# Mutational analysis of a nanobody designed against a Bradyrhizobium PDZ domain-containing protein

The surface covered by the nanobody combined one face of a helix, neighbouring strands and a loop of small and aliphatic residues. It belonged to a PDZ domain-containing protein from an unclassified Bradyrhizobium. All structures and binding effects described here, however plausible, were computed rather than measured.

Target sequence: MPTPGIAIVAASEAVAARLGTEGLIVVRTAPGSPAERAGIRGVDLSSGTLGDVITAADGKLVRRLSDLTDRIEQIGIGKPVRLSLRCEGGARDADVDIGRAH

Starting nanobody sequence: QVQLVESGGGLVQAGGSLRLSCAASGIGRLGDDRGWYRQAPGKERELVAGINYSGSSTYYADSVKGRFTISRDNAKNTVYLQMNSLKPEDTAVYYCAAGLEDWSDPLYWGQGTQVTVSS

Co-folded model of the target and the binder:
């Protein structure tokens, strides 16, 4: 089920722990979503590798989905949230506009 | 790259048994959890059984509980479905599935193997 506001599907905290990953694993983004437009990448099914992992939102640690959704709710529709992202090649930030959920 | 190959399907009389196998290759960390689904003609694909990586947690649909057993051999990267006391209602194409979260949200699918249970 996609998150409200930015529309990602994330793996559970239990899966992240099993894979030794700190943060919220992005499984996929909804087509046409703010997350997709911001360049956030889900898992790569052809290679079997992870894409982006969300590690923080506006500088506050993200370990589970509720950490992210609580922050999005506080910010509100029409404003950005700055996500800290980690992937195989390193870390980056992305500003993601908060929109309506489908 | 990632491939799930089912085998062991066929024609069997009611009351009989079949054992399905699903060998995986190239699957990596995204396919630790495995499941078996089935789809009868004109029906939606339904989850039949699931198993986590260690085998410590399993799932069975009510319609197959007590008759089907899922198991796995991680050294061979293979998951099995032992189907006993087969009924005509078990007739379907059976699909192996693999996923990251659990057996109910698979990322990968096999091509399927036909199981036909005659009365």
């Amino acid at each position: 089920m996609p998150t409200p506001g930015i529309a990602i599907v994330a793996a559970s905290e239990a899966v992240a722990a099993r894979l030794g990953t700190e943060g919220l694993i992005v499984v996929r983004t909804a087509p046409g979503s703010p997350a997709e437009r911001a360049g956030i990448r889900g898992v790569d099914l052809s290679s079997g590798t992870l894409g982006d992992v969300i590690t923080a939102a506006d500088g506050k640690l993200v370990r589970r989905l509720s950490d992210l959704t609580d922050r999005i709710e506080q910010i509100g529709i029409g404003k950005p949230v700055r996500l800290s992202l980690r992937c195989e090649g390193g870390a980056r930030d992305a500003d993601v506009d908060i929109g309506r959920a489908h | 790259q990632v491939q799930l190959v089912e085998s062991g399907g066929g024609l069997v009389q009611a009351g009989g048994s079949l054992r399905l196998s699903c060998a995986a290759s190239g699957i990596g960390r995204l396919g630790d959890d495995r499941g078996w689904y089935r789809q009868a003609p004109g029906k939606e694909r339904e989850l039949v059984a699931g198993i986590n990586y260690s085998g410590s947690s399993t799932y069975y649909a009510d319609s197959v509980k007590g008759r089907f057993t899922i198991s796995r051999d991680n050294a061979k990267n293979t998951v099995y479905l032992q189907m006993n006391s087969l009924k005509p209602e078990d007739t379907a194409v059976y699909y192996c599935a693999a996923g990251l979260e659990d057996w109910s949200d698979p990322l990968y699918w096999g091509q399927g193997t036909q199981v036909t249970v005659s009365s």

Residues were numbered sequentially along each chain, not by an antibody scheme. Initially, the binder's CDR1 loop met the target through Arg29, Leu30 and Asp32, and its CDR3 loop through Leu100, Glu101, Leu107 and Tyr108. Each variant was made from the template, meaning the best design up to that point.

## 1. Arg29→Leu

Arg29→Leu was predicted to destabilize the complex. The binder's arginine had rested against target Leu19 and hydrogen-bonded to its backbone. A leucine side chain cannot donate that bond, which may explain why the variant had no reliable binding mode.

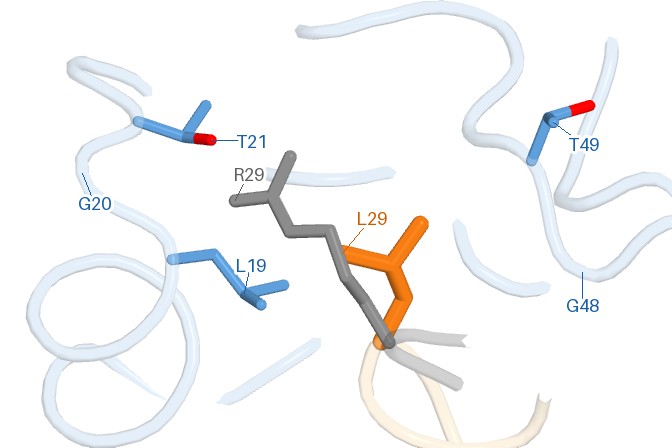
Arg29→Leu near target Leu19, Gly20 and Thr21, with the old side chain in gray, the new one in orange and target residues in blue. Each close-up shows one of several predicted models, with close polar atoms joined by dashes; only those that persist from model to model count as bonds in the text.

## 2. Leu30→Ser

The predicted effect of Leu30→Ser was strongly negative. Leucine had covered Val43, Gly48 and Thr49 in the target loop, and the serine variant could not be placed with confidence. The small, polar side chain probably left too much of this patch uncovered.

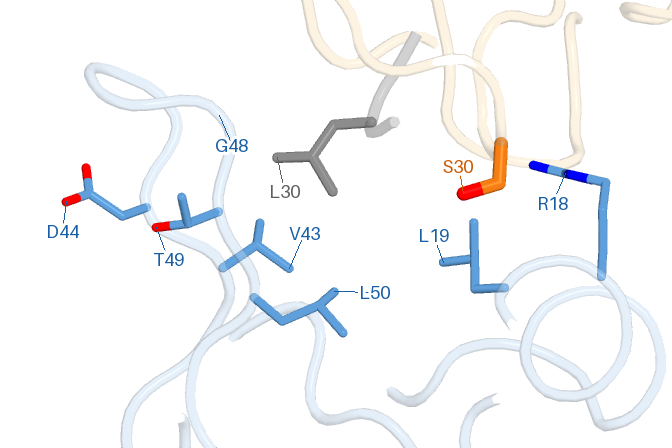
Leu30→Ser, superimposed on the template pose, near target Val43, Gly48 and Thr49.

## 3. Glu101→Asn

In CDR3, Glu101→Asn was predicted to be damaging. Glutamate had lain against target Ser12 and Val15, hydrogen-bonding to the serine's backbone and side chain. The shorter, neutral asparagine may have been unable to reproduce this arrangement, although its own contacts remained uncertain.

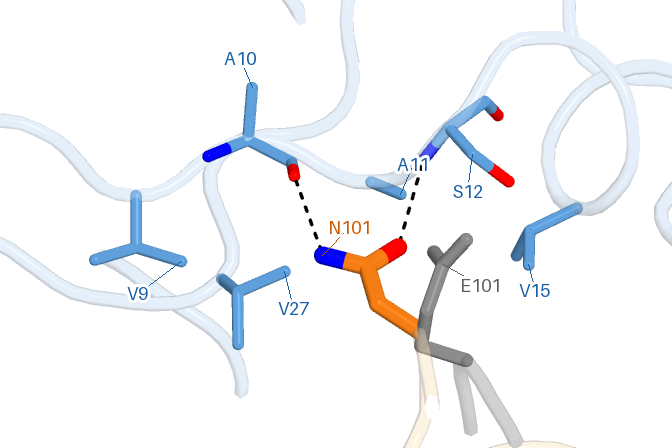
Glu101→Asn beside target Ala11, Ser12 and Val15.

## 4. Arg29→Val, Leu100→Met and Glu101→Gln

Together, Arg29→Val, Leu100→Met and Glu101→Gln were predicted to destabilize the complex severely. The original residues had engaged target Leu19 (from position 29), Arg18 and Val27 (from 100), and Ser12 and Val15 (from 101). No dependable structure emerged, and the loss could not be assigned to one mutation.

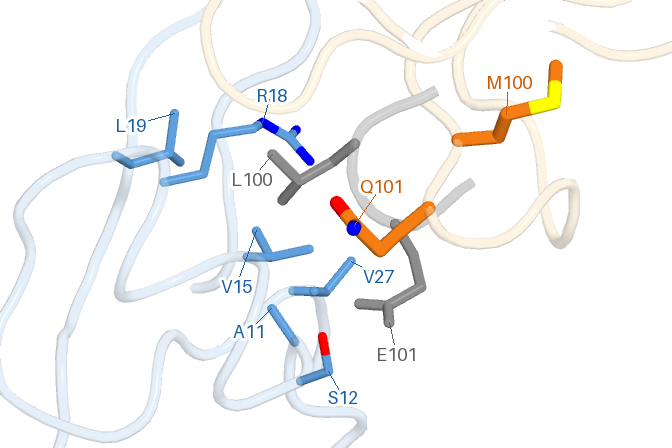
Glu101→Gln and Leu100→Met, overlaid on the template pose, with target Ser12, Val15, Arg18 and Val27.

## 5. Arg29→Trp

Arg29→Trp had a negative predicted effect, and the binder's position became uncertain. Like leucine, the bulky indole was a poor substitute beside target Leu19. This suggested that the site suited arginine's flexible stem and polar tip more than hydrophobic bulk alone.

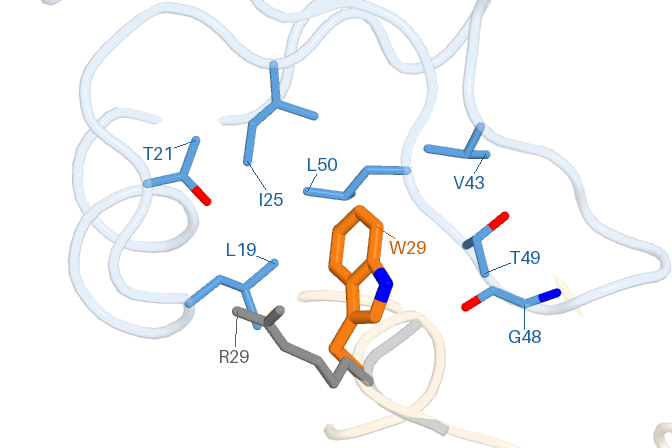
Arg29→Trp, superimposed on the template pose, near target Leu19, Thr21 and Ile25.

## 6. Leu100→Ile

The mutation Leu100→Ile was predicted to be damaging. Binder Leu100 had touched target Val27 while its backbone hydrogen-bonded to target Arg18. Isoleucine is the same size but branches nearer the backbone, so shape was a likely cause, though no trustworthy model of the new contacts was obtained.

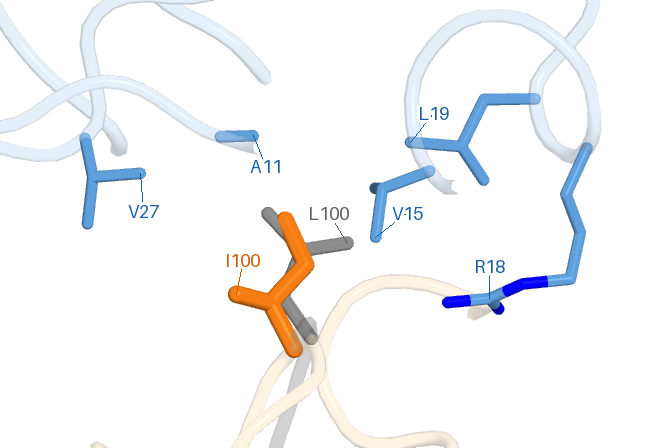
Leu100→Ile among target Val15, Arg18 and Val27.

## 7. Asp33→Glu

Asp33→Glu was predicted to stabilize the complex. Aspartate at this CDR1 position had made no persistent target contact, whereas glutamate formed a salt bridge with Arg18 on the target helix. The extra methylene presumably brought the carboxylate within reach. Binder Glu101 also gained contact with target Ala11, and this variant became the template.

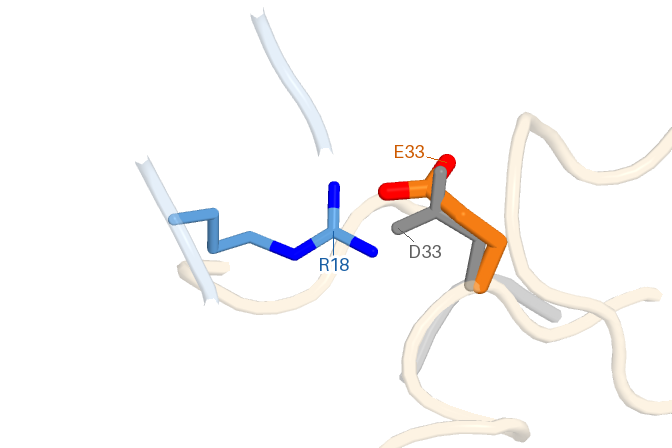
Asp33→Glu with target Arg18.

## 8. Leu30→Val

For Leu30→Val, the predicted effect was negative. Valine stayed against target Val43 and Gly48 but no longer reached Thr49. Hydrophobic character thus seemed to preserve part of the interaction, with leucine's length needed to span the loop in this template.

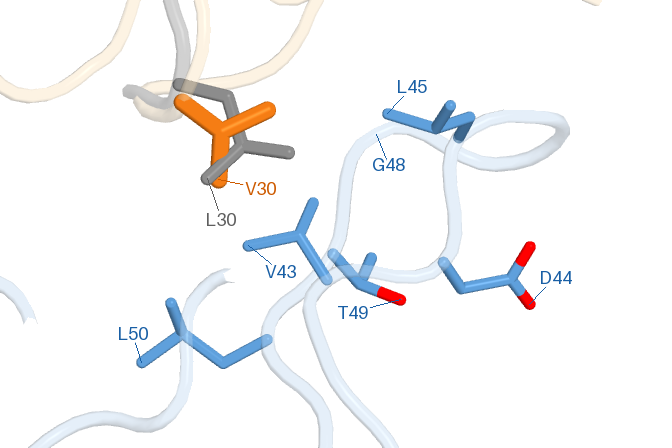
Leu30→Val beside target Val43, Gly48 and Thr49.

## 9. Arg29→Asn

Arg29→Asn was predicted to be highly damaging. Asparagine kept the contact with target Leu19 and removed a positive charge lying close to target Arg18, which might have been expected to help. However, the salt bridge from binder Glu33 to that arginine disappeared, suggesting that position 29 influenced how the rest of CDR1 sat.

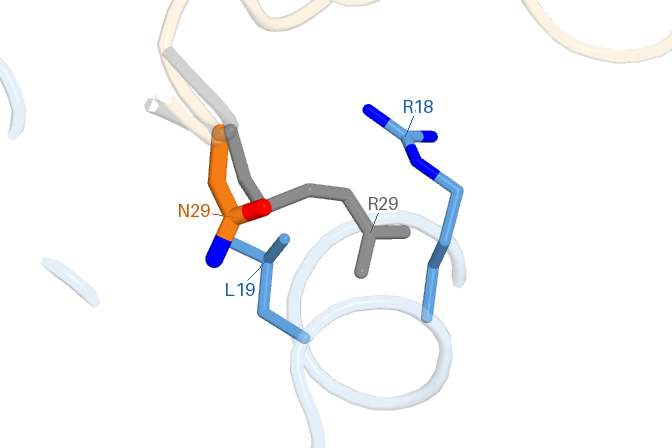
Arg29→Asn next to target Arg18 and Leu19.

## 10. Ile27→Pro, Leu30→Met and Asp32→Gln

Combining Ile27→Pro, Leu30→Met and Asp32→Gln in CDR1 had a strongly negative predicted effect. Binder Ile27 had only grazed target Gly48, but Leu30 had covered the target loop and Asp32 had paired with target Arg18. Lost charge, altered packing or a backbone constrained by proline could each have contributed, as the variant lacked a well-defined binding mode.

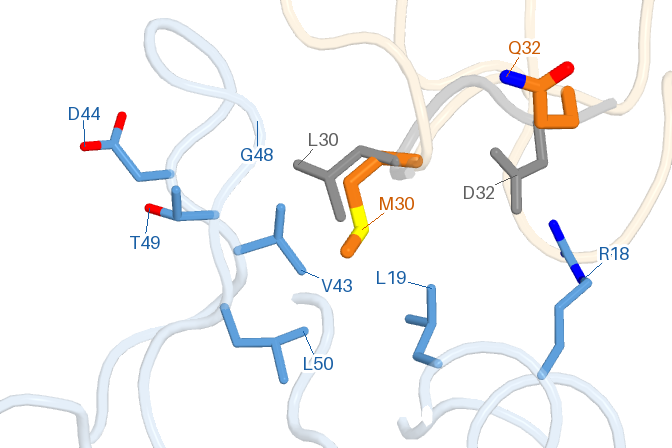
Leu30→Met and Asp32→Gln with target Arg18, Val43, Gly48 and Thr49.

## 11. Leu100→Val

Leu100→Val was predicted to destabilize the complex greatly. In this template, leucine had contacted target Val15 and made its backbone hydrogen bond to target Arg18; the valine variant could not be reliably positioned. Taken with the isoleucine result, this pointed to a poor fit for β-branched residues, perhaps compounded by valine's smaller size.

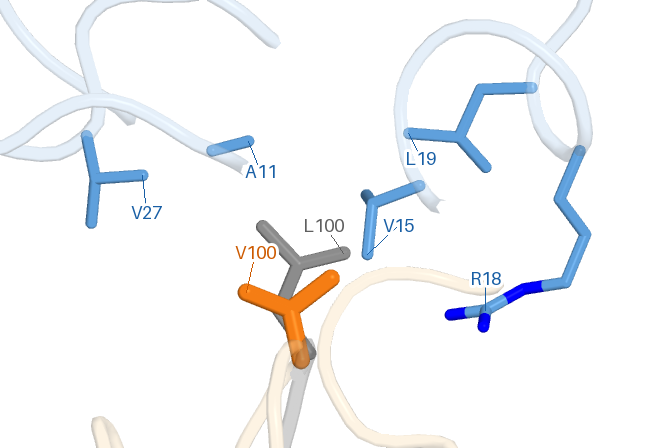
Leu100→Val among target Val15, Arg18 and Val27.

## 12. Ile27→Val

Ile27→Val was predicted to be tolerated, with essentially no net change. Either side chain merely brushed target Gly48, consistent with a peripheral position. Binder Glu101 lost its contact with target Ala11 at no evident cost, and the template was retained.

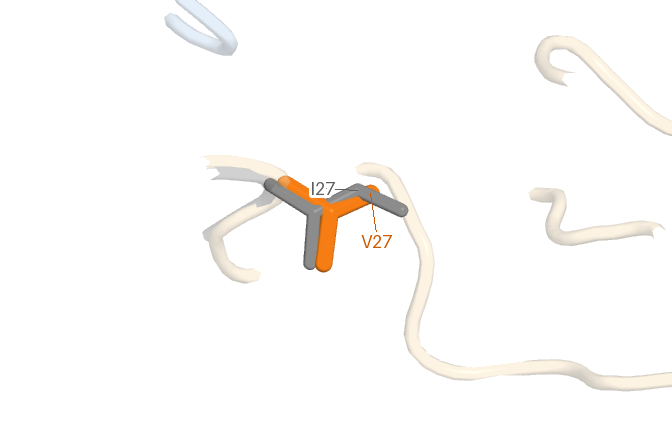
Ile27→Val, with no target residue near enough to be drawn.

## 13. Glu33→Tyr, Glu101→Tyr and Tyr108→Trp

The combination of Glu33→Tyr, Glu101→Tyr and Tyr108→Trp was predicted to be highly advantageous. Binder position 33 gave up its salt bridge with target Arg18, and its new tyrosine lay against target Ser12 and Val15, hydrogen-bonding to the serine. It thereby took over much of the former role of binder Glu101. Tyr101 in turn covered target Val9, Ala11, Ser12 and Val27 and hydrogen-bonded to Arg28. Trp108 preserved the packing and backbone hydrogen bond at target Leu45 while extending to Val43.

The surrounding interface also shifted. Binder Val2, in the framework, formed a main-chain hydrogen bond with target Ser46, and the backbone of binder Arg29 bonded to target Arg18. Binder Leu30 exchanged target Val43 for Leu50, while Leu100 lost its contacts with target Val15 and Arg18.

The aromatic rings plausibly buried more nonpolar surface while still supplying hydrogen bonds, but no single mutation could be credited. All three were carried forward in the new template.

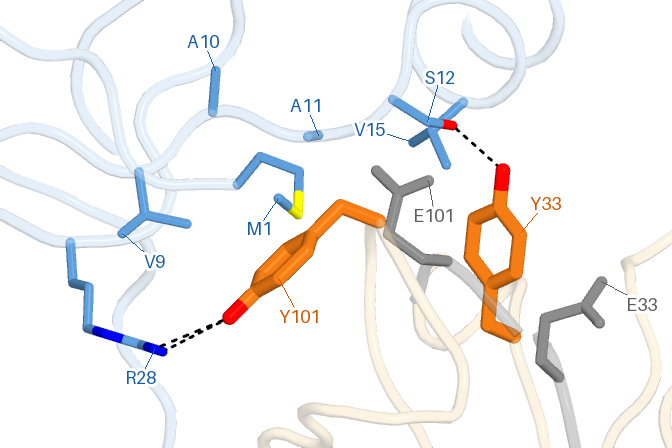
Glu101→Tyr and Glu33→Tyr with target Val9, Ala11, Ser12, Val15 and Arg28.

## 14. Asp32→Asn, Leu100→Trp and Tyr101→Asp

Severe destabilization was predicted for Asp32→Asn, Leu100→Trp and Tyr101→Asp together. The mutations neutralized the partner of target Arg18, enlarged a side chain that had fitted against target Ala11 and Val27, and replaced the ring over the target strands with a charge. Any of these might have been responsible, and no credible bound arrangement was available to distinguish them.

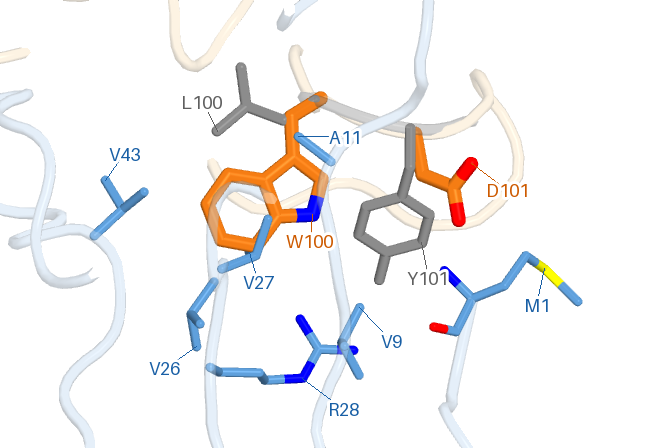
Leu100→Trp and Tyr101→Asp, overlaid on the template pose, near target Val9, Ala11, Val27 and Arg28.

## 15. Leu30→Thr, Tyr53→Trp and Tyr101→Ser

The joint predicted effect of Leu30→Thr, Tyr53→Trp and Tyr101→Ser was approximately neutral. Binder Thr30 only skimmed target Arg18, Gly48 and Leu50, where leucine had packed against the loop. Ser101 replaced the broad tyrosine contacts with a hydrogen bond to the backbone of target Ala10. In CDR2, Trp53 lay against target Arg18 as tyrosine had.

Binder Val2 and Leu100 gained contacts with target Ser47 and Val15, respectively, while Arg29 lost its bond to the backbone of target Arg18. These changes did not readily explain why so much lost packing was tolerated. The template was unchanged.

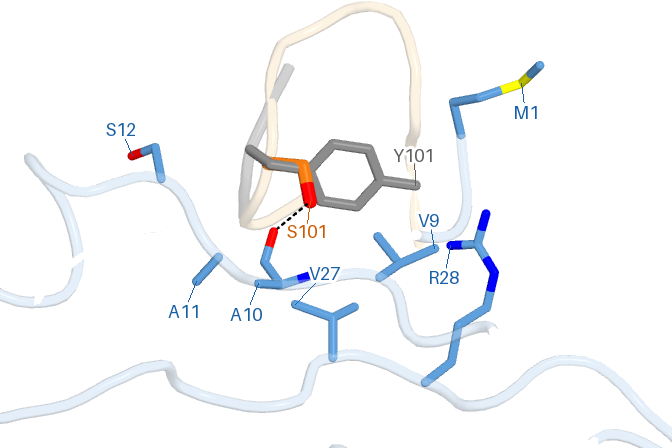
Tyr101→Ser near target Val9, Ala10, Ala11 and Arg28.

## 16. Tyr33→Ile, Tyr53→Glu and Tyr101→Phe

The variant carrying Tyr33→Ile, Tyr53→Glu and Tyr101→Phe was predicted to destabilize the complex markedly. Binder Ile33 made no lasting target contact, and Phe101 touched only target Val15, having lost the strand contacts and the hydrogen bond to Arg28. Glu53 replaced ring packing on target Arg18 with a salt bridge.

Binder Leu100 also shifted from target Ala11 and Ser12 back toward Val15 and Arg18. The new ion pair apparently could not offset the losses around target Ser12, although the mutations were not examined separately.

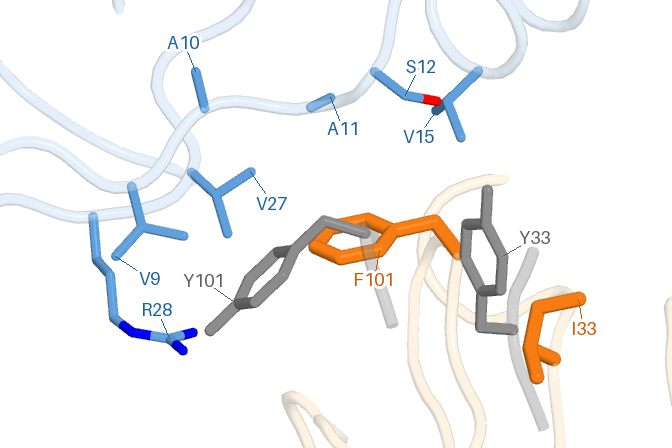
Tyr101→Phe and Tyr33→Ile with target Ser12, Val15, Val27 and Arg28.

## 17. Tyr53→Ala

Tyr53→Ala was predicted to be severely damaging. The ring had rested on target Arg18, whereas alanine made no consistent contact. Binder Tyr33 also lost its hold on target Ser12, and Asp32 its contact with target Val15. New contacts, including binder Trp108 against target Gly48, did not compensate. Tyr53 therefore seemed both to cover the arginine and to help position CDR1.

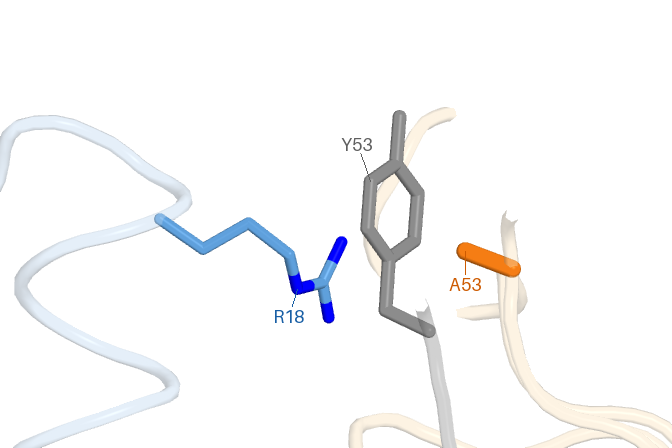
Tyr53→Ala with target Arg18.

## 18. Asp32→Gly

A large negative effect was predicted for Asp32→Gly. Aspartate had contacted target Val15 and formed a salt bridge with Arg18, which glycine scarcely reached. Binder Arg29 and Tyr33 also came away from target Leu19 and Ser12, respectively. Both the missing charge and glycine's flexibility may have loosened CDR1.

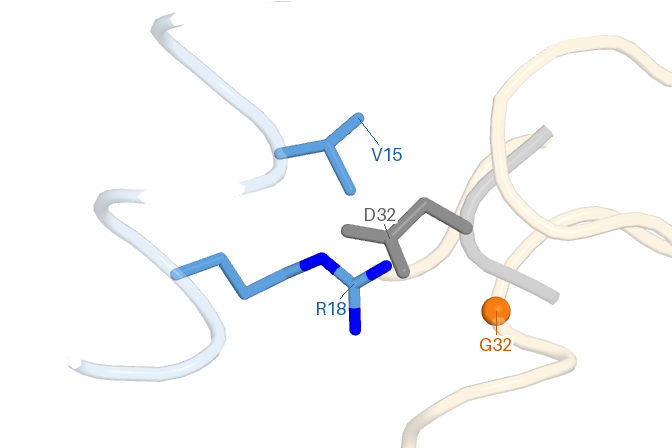
Asp32→Gly beside target Val15 and Arg18.

## Final design and predicted preferences of the target

Variant 13 was the best design overall, with a confidently modelled interface and much better predicted binding than the starting nanobody. Its net mutations were Asp33→Tyr (by way of glutamate), Glu101→Tyr and Tyr108→Trp.

Final nanobody sequence: QVQLVESGGGLVQAGGSLRLSCAASGIGRLGDYRGWYRQAPGKERELVAGINYSGSSTYYADSVKGRFTISRDNAKNTVYLQMNSLKPEDTAVYYCAAGLYDWSDPLWWGQGTQVTVSS

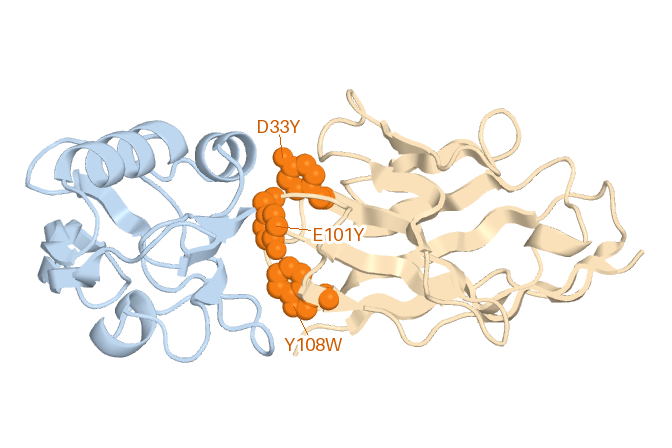
The final complex, with the target in pale blue, the binder in pale orange and side chains that differ from the start as orange spheres.

At the target helix, the predictions favored surrounding Arg18 with a carboxylate from binder position 32 and an aromatic ring from position 53. Removing either alone was very costly. Beside target Leu19, binder Arg29 was preferred to every replacement tried, despite the like charge nearby.

Around target Ser12 and the strands, the favored combination was tyrosine at binder positions 33 and 101, offering both ring surface and hydrogen bonds, with leucine at 100. That leucine contacted target Ala11 and Val27 and bonded backbone to backbone with Ser12, while binder Asp105 formed a salt bridge with target Arg28. The target loop was best covered by large hydrophobic side chains, supplied by binder Leu30, Leu107 and Trp108, although positions 105 and 107 were never varied.

The predictions argued against β-branching at binder position 100, stripping the side chains at 32 or 53, and shortening Leu30 on its own. They allowed valine at peripheral position 27, and tolerated Thr30 and Ser101 when introduced together with Trp53, so the preferences at 30 and 101 appeared to depend on the rest of the interface.